How does a binder hold a surface that mixes oily side chains with charged ones? The site on this target, a large polyvalent protein associated domain-containing protein (possibly one domain of it), offers methionines, a leucine and aromatic rings, with acidic residues nearby. A nanobody has to cover the nonpolar parts without stranding charges away from water. All structures and outcomes here are computer predictions, with binding judged from a modelled interface rather than measured.

The target: MGGEGRMKYKCIKEMCLPKCDGDGFEIPNEYGFVTVGSIWERDDGTSFIGGDVHLDSLNDDSDFGWLEMPLEDLRENFVLIE

The starting nanobody: QVQLQESGGGLVQPGGSLRLSCSASGSISDYPLMGWYRQALGKQRELVANIFIGGRANYIDSVKGRFTISRDNAKNMVYLQMNSLKPEDTAVYFCNAIRPTPDNIFGLDYYWGQGTQVTVSS

The two are predicted to dock like this:
């Protein structure tokens, strides 16, 4: 139920990002990789006023279950595919 | 910014071993991900192995169990121990360092060495 109309994105520029703990703080010296070709789904329930764009991983082997970033960086590093 | 110099390549028989070294001109603690790529004649450069600053390593399937990557952040060195070498491992091997672009963590800067030749031949 639901999920119709959620936008899907494909990563077109790889990223190396710090990993965060459950409270959202960076974990020292822990990084993950976002690979070109990885597939992500935008969560339409995320409020624009509440912050960044939220992406959930649709990949089997992702270093991240989810990502948040400003819309500008979404446009730079991803392409809409659905 | 960082300059990388590979060494340890050479000619070796099938089944032999080589240890590649990568010396960095500055602190590799500024580079969360470092690695080794290789390029065989007429082919595109491909990842062989990489290693995060915290020590987590990844390998392509064709080298798992034979190659080991390590990094020594204090000495600014990255190594690739290559055992059970096969003719298909013949290539130029390049050291690589990756960090987020200054002022934009969603961008990446890449740095490459000049490469060292590995030839596996009877």
């Amino acid at each position: 139920m639901g999920g119709e109309g959620r936008m899907k994105y494909k990563c077109i520029k790889e990223m190396c990002l710090p990993k965060c703990d459950g409270d959202g703080f960076e974990i020292p010296n822990e990084y993950g990789f976002v690979t070109v070709g990885s597939i992500w789904e935008r969560d339409d329930g995320t409020s624009f006023i509440g912050g960044d764009v939220h992406l959930d991983s649709l990949n089997d082997d992702s270093d991240f279950g989810w990502l948040e970033m400003p819309l500008e960086d979404l446009r730079e590093n991803f392409v809409l595919i659905e | 910014q960082v300059q990388l110099q590979e060494s340890g390549g050479g000619l070796v028989q099938p089944g032999g071993s080589l240890r590649l070294s990568c010396s960095a001109s500055g602190s590799i603690s500024d580079y969360p991900l470092m690695g080794w790529y290789r390029q065989a004649l007429g082919k595109q450069r491909e990842l062989v192995a990489n290693i995060f600053i915290g020590g987590r390593a990844n390998y392509i399937d064709s080298v798992k169990g034979r190659f080991t990557i390590s990094r020594d952040n204090a000495k600014n060195m990255v190594y690739l121990q290559m055992n059970s070498l096969k003719p298909e491992d013949t290539a130029v091997y390049f050291c690589n360092a990756i960090r987020p672009t200054p002022d934009n963590i969603f961008g990446l800067d890449y740095y490459w060495g000049q490469g060292t030749q590995v030839t596996v031949s009877s």

Numbering runs sequentially along each chain, with no antibody scheme. Each variant is compared with the baseline, the best design so far.

What does a positive charge do at the nanobody's position 110? Y110K ranks better and becomes the baseline. This CDR3 tyrosine rests against the target's E14 and hydrogen-bonds to it. Lysine forms a salt bridge there instead, and the pairing of opposite charges probably explains the gain.

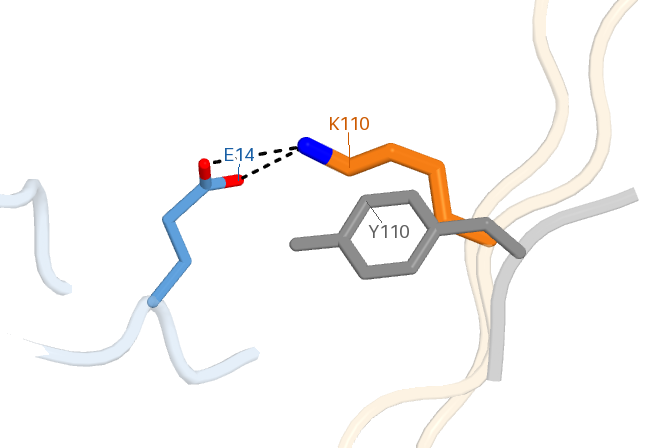
Y110K beside target E14, with the old side chain gray, the new one orange and target residues blue. Throughout, dashed lines are the polar contacts of just the one model drawn; the description keeps to bonds found in a majority of the models.

How about an acid nearby in CDR3? L108D is predicted to be very damaging, leaving no reliable pose. The leucine lies against target E14, M15 and F33. Aspartate would remove that nonpolar cover and bring a negative charge toward E14.

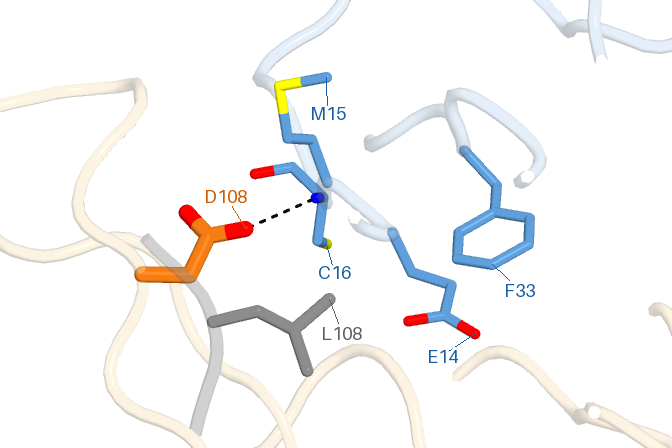
L108D with target E14, M15, C16 and F33.

Can CDR1 take a long, charged side chain? P32R ranks far worse. The binder's proline sits against the target's Y31, and with arginine the model cannot place the nanobody confidently. Proline's compact ring and rigid backbone may both matter.

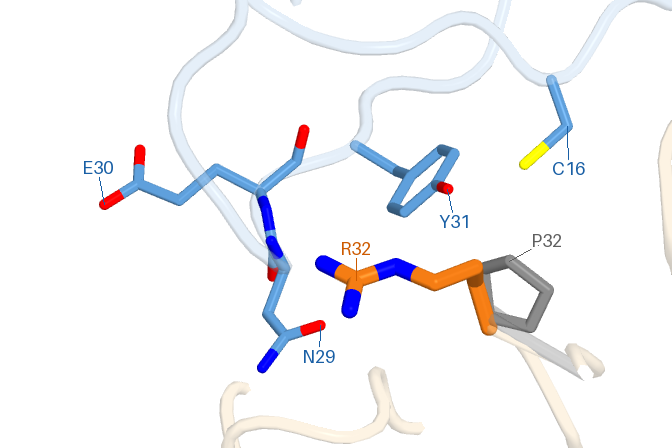
P32R, overlaid on the earlier pose, near target N29, E30 and Y31.

And a small residue in the same place? P32S also has a strongly negative predicted effect, with an uncertain pose. Since small and large replacements both fare badly, losing the proline against target Y31 is a likelier cause than crowding alone.

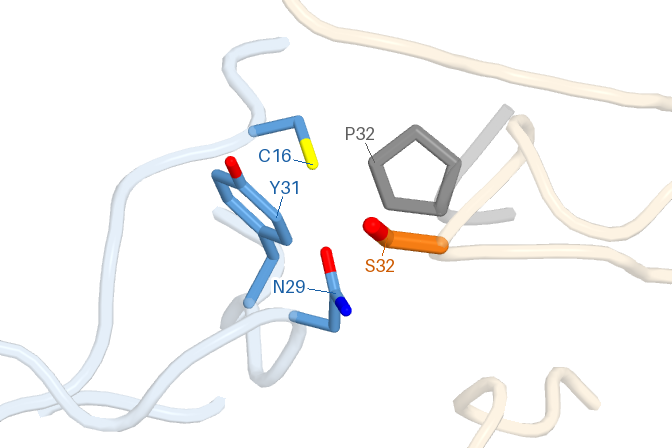
P32S near target C16, N29 and Y31.

What if all three CDRs change together? L33Q/F52L/L108I is predicted to destabilize the complex severely. In the baseline, binder L33 touches target F33, binder F52 covers target Y31 and G32, and L108 meets the patch around M15. No dependable pose remains, and the mutations share the suspicion.

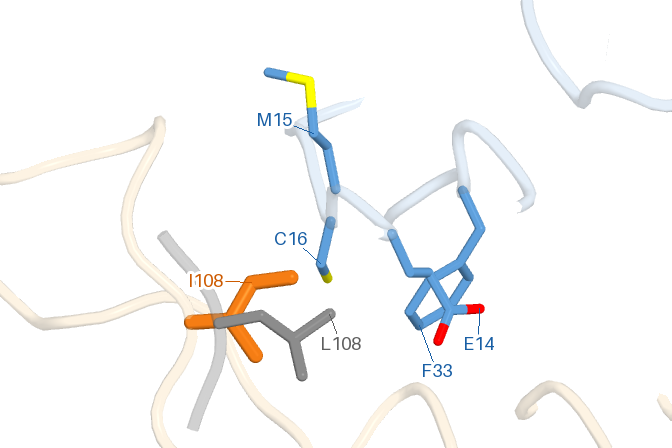
L108I with target E14, M15, C16 and F33.

Are the hydrophobic residues of CDR3 interchangeable? I105F/L108M ranks much worse, without a settled pose. I105 only grazes target C16 and L17, while L108 makes fuller contact alongside. Both replacements are nonpolar, so shape may be the problem at either position.

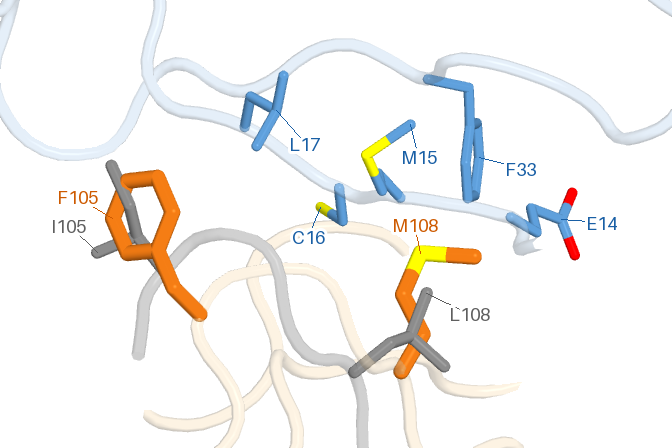
I105F/L108M near target E14, M15, C16, L17 and F33.

What about larger rings in CDR3 and a proline in CDR2? R56P/F106W/L108F is expected to reduce affinity sharply. Binder R56 forms a salt bridge with target D63 and hydrogen-bonds to the Y31 backbone, and proline's side chain can do neither. F106 nestles among target M15, L17, M69, P70 and D73, where tryptophan may not fit. With no trustworthy pose, these explanations remain guesses.

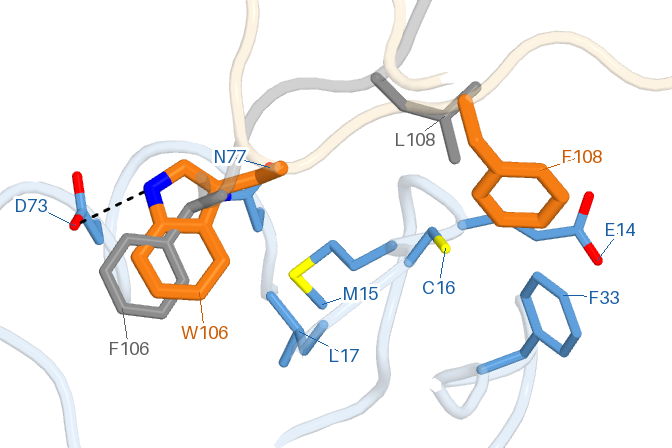
F106W/L108F among target M15, L17, F33, D73 and N77.

How do lightly contacting positions respond to polar residues? P100R/I105T ranks far below the baseline and yields no convincing complex. Binder P100 just brushes target C16 and Y31, and I105 brushes C16 and L17. Such slight contacts hardly explain the size of the loss.

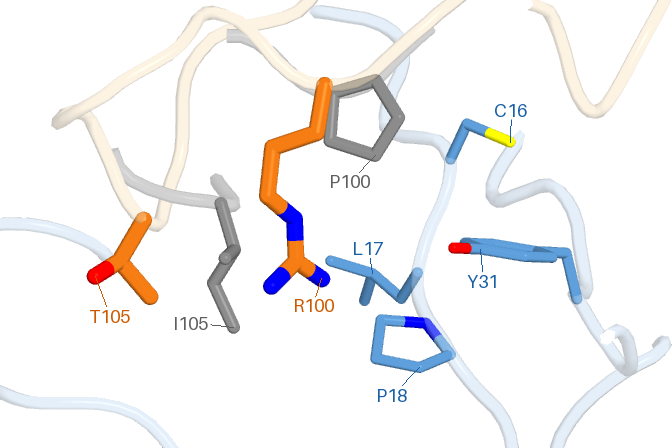
P100R/I105T, overlaid on the earlier pose, near target C16, L17, P18 and Y31.

What happens when two neighbors of target Y31 change at once? P32S/F52M is predicted to be highly damaging, and the pose becomes unreliable. Both binder rings leave that tyrosine. P32S already does badly alone, so this says little about methionine at 52.

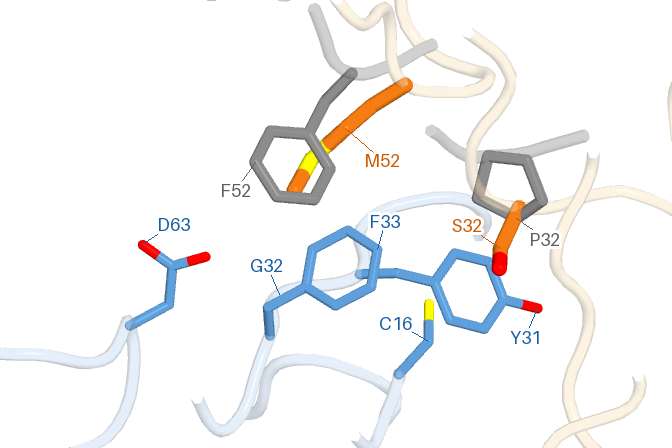
P32S/F52M around target Y31, G32 and F33.

Can valine stand in for the proline at 100? P100V ranks far worse, with no clear pose. Valine is similar in size and also nonpolar, and the proline's contacts with target C16 and Y31 are faint. That suggests P100 mainly holds CDR3 in shape.

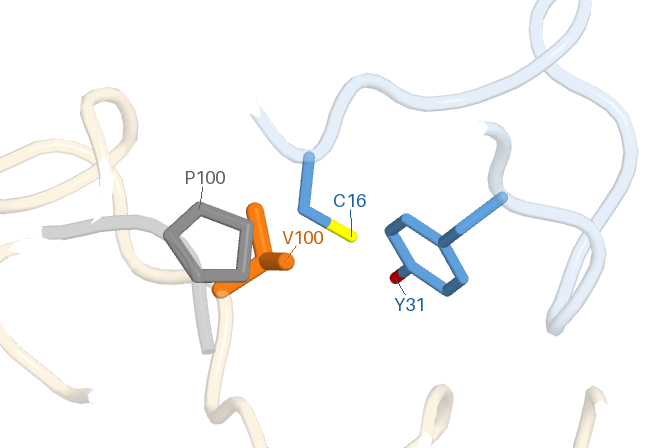
P100V near target C16 and Y31.

What follows from replacing both phenylalanines and that proline? The predicted effect of F52D/P100R/F106I is strongly negative. Aspartate puts a charge where a ring covered target Y31, and isoleucine offers less surface to the M15 and M69 patch. The model finds no firm placement, and no single cause can be picked out.

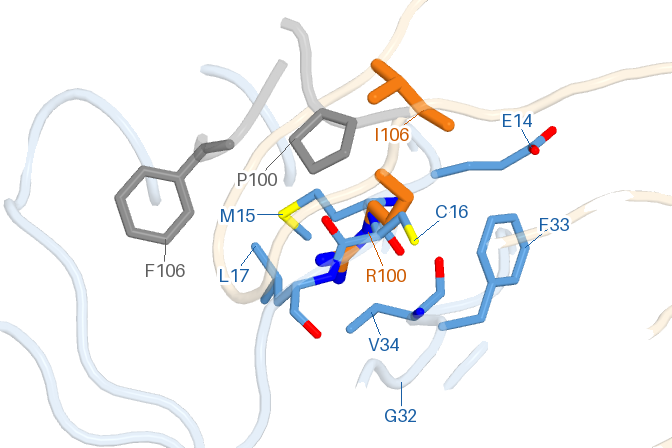
P100R/F106I, overlaid on the earlier pose, near target M15, C16, L17 and F33.

What if arginine leaves CDR2 and appears in CDR3? R56N/N104T/F106R is expected to reduce affinity greatly, and its pose is doubtful. The salt bridge to target D63 is given up, and N104's light touch on D73 is altered. Arginine at 106 might reach D73, but its charge would face mostly nonpolar neighbors.

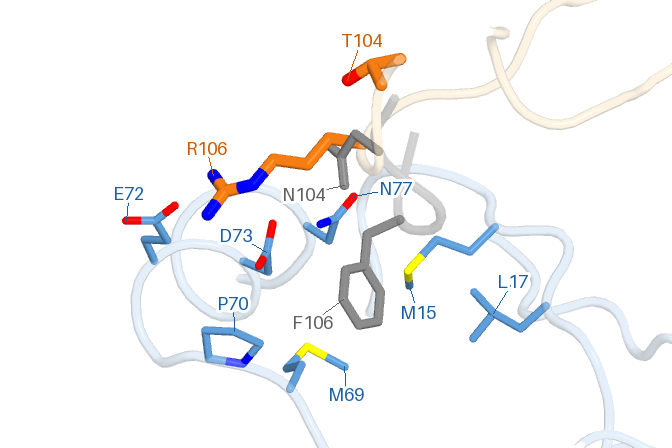
N104T/F106R, overlaid on the earlier pose, near target M15, L17, M69, P70 and D73.

How do the edges of the interface respond? G54Y/N104D ranks much worse, lacking a credible pose. Binder G54 skims target N29 and may leave no room for a ring. Aspartate at 104 could also repel target D73, though neither mutation is tested alone.

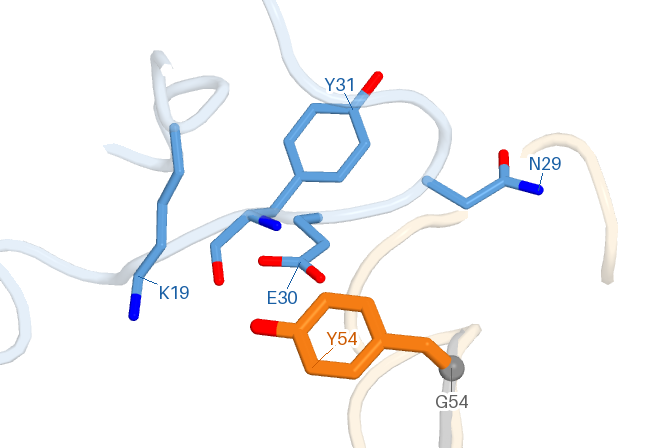
G54Y, overlaid on the earlier pose, near target K19, N29, E30 and Y31.

What if the lysine shifts along CDR3 and a proline is added? I105P/G107K/K110Y is predicted to be advantageous and becomes the baseline. P105 grazes target C16 and L17 as isoleucine did. K107 just reaches target E76, whereas glycine had no lasting contact, and Y110 trades the E14 salt bridge for its original hydrogen bond and packing. Attraction to E76 may help, but no variant isolates it.

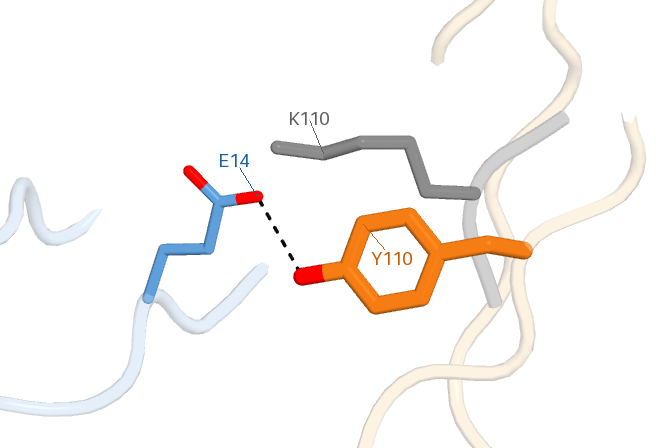
K110Y beside target E14.

How does an acid at 110 fare alongside arginine at 100? P100R/Y110D is predicted to destabilize the complex badly, leaving the pose unresolved. Aspartate would face target E14 with a like charge. However, the variant also loses P100, whose replacement by valine was enough for a large drop.

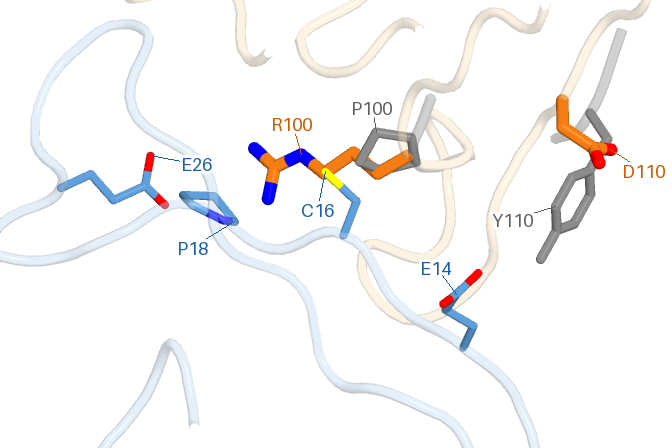
P100R/Y110D near target E14, C16, P18 and E26.

Can CDR2 exchange its ring and its charge? F52N/R56P ranks far worse, and the model cannot settle on a complex. It removes the phenylalanine over target Y31 and G32, along with arginine's bonds to Y31 and D63. Those bonds may outweigh any repulsion between R56 and the nearby target K19.

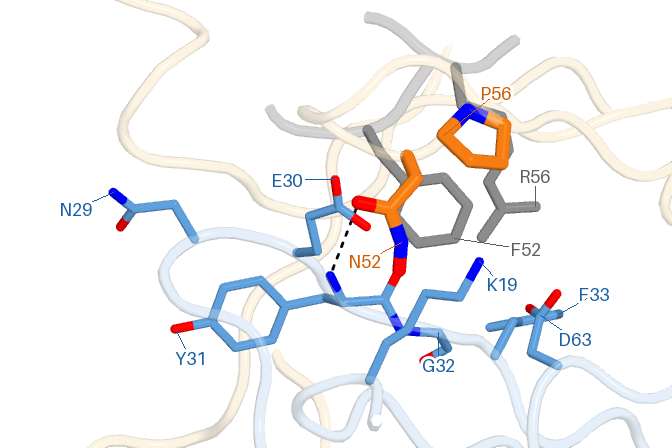
F52N/R56P near target K19, Y31, G32 and D63.

What about isoleucine at 105 again, with a longer acid at 109? P105I/D109E is expected to enhance affinity and is kept. Isoleucine now sits properly against target L17, which proline only brushed, a plausible source of the gain. Neither acid at 109 makes a lasting target contact, so its contribution is unclear.

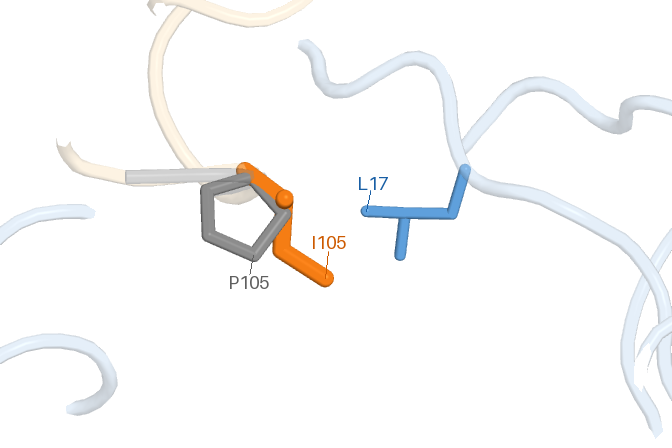
P105I beside target L17.

This is the best design of the run, ranking far better than the start, with a confidently predicted interface. Positions 105 and 110 have returned to their original residues, leaving only G107K/D109E. Binder N104 now hydrogen-bonds to target D73, but the contacts do not fully explain the improvement.

The final nanobody: QVQLQESGGGLVQPGGSLRLSCSASGSISDYPLMGWYRQALGKQRELVANIFIGGRANYIDSVKGRFTISRDNAKNMVYLQMNSLKPEDTAVYFCNAIRPTPDNIFKLEYYWGQGTQVTVSS

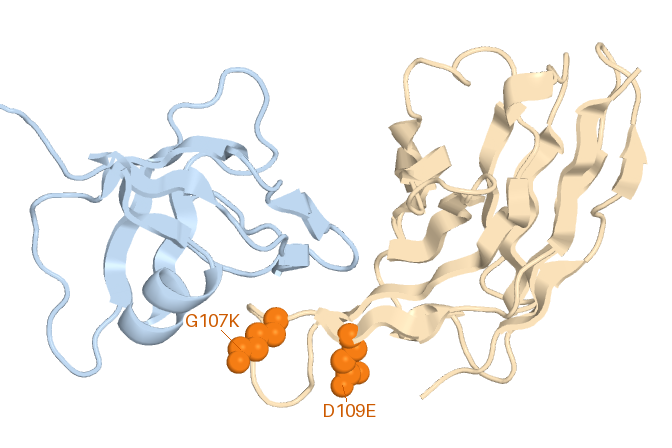
The final complex, target pale blue and binder pale orange, with the G107K/D109E side chains as orange spheres.

The predictions favor close nonpolar cover of two target patches. Binder P32, F52 and I53 gather around target Y31, with L33 against target F33. In CDR3, I105, F106 and L108 cover the surface formed by target M15, C16, L17, M69 and P70. Single mutations argue most directly for keeping P32, L108 and the loop proline P100, while the case for F52, F106 and R56 rests on combined changes.

Around these patches, the model favors hydrogen-bond donors and positive charges facing the target's acids: R56 for D63, N104 for D73, and tyrosine or lysine at 110 for E14. The best design also carries K107 and E109, whose separate effects are unknown. The changes to avoid, on these predictions, are replacing either of those prolines, putting charge into the nonpolar patches and, more tentatively, reshaping their hydrophobic residues or placing acids opposite target E14 and D73.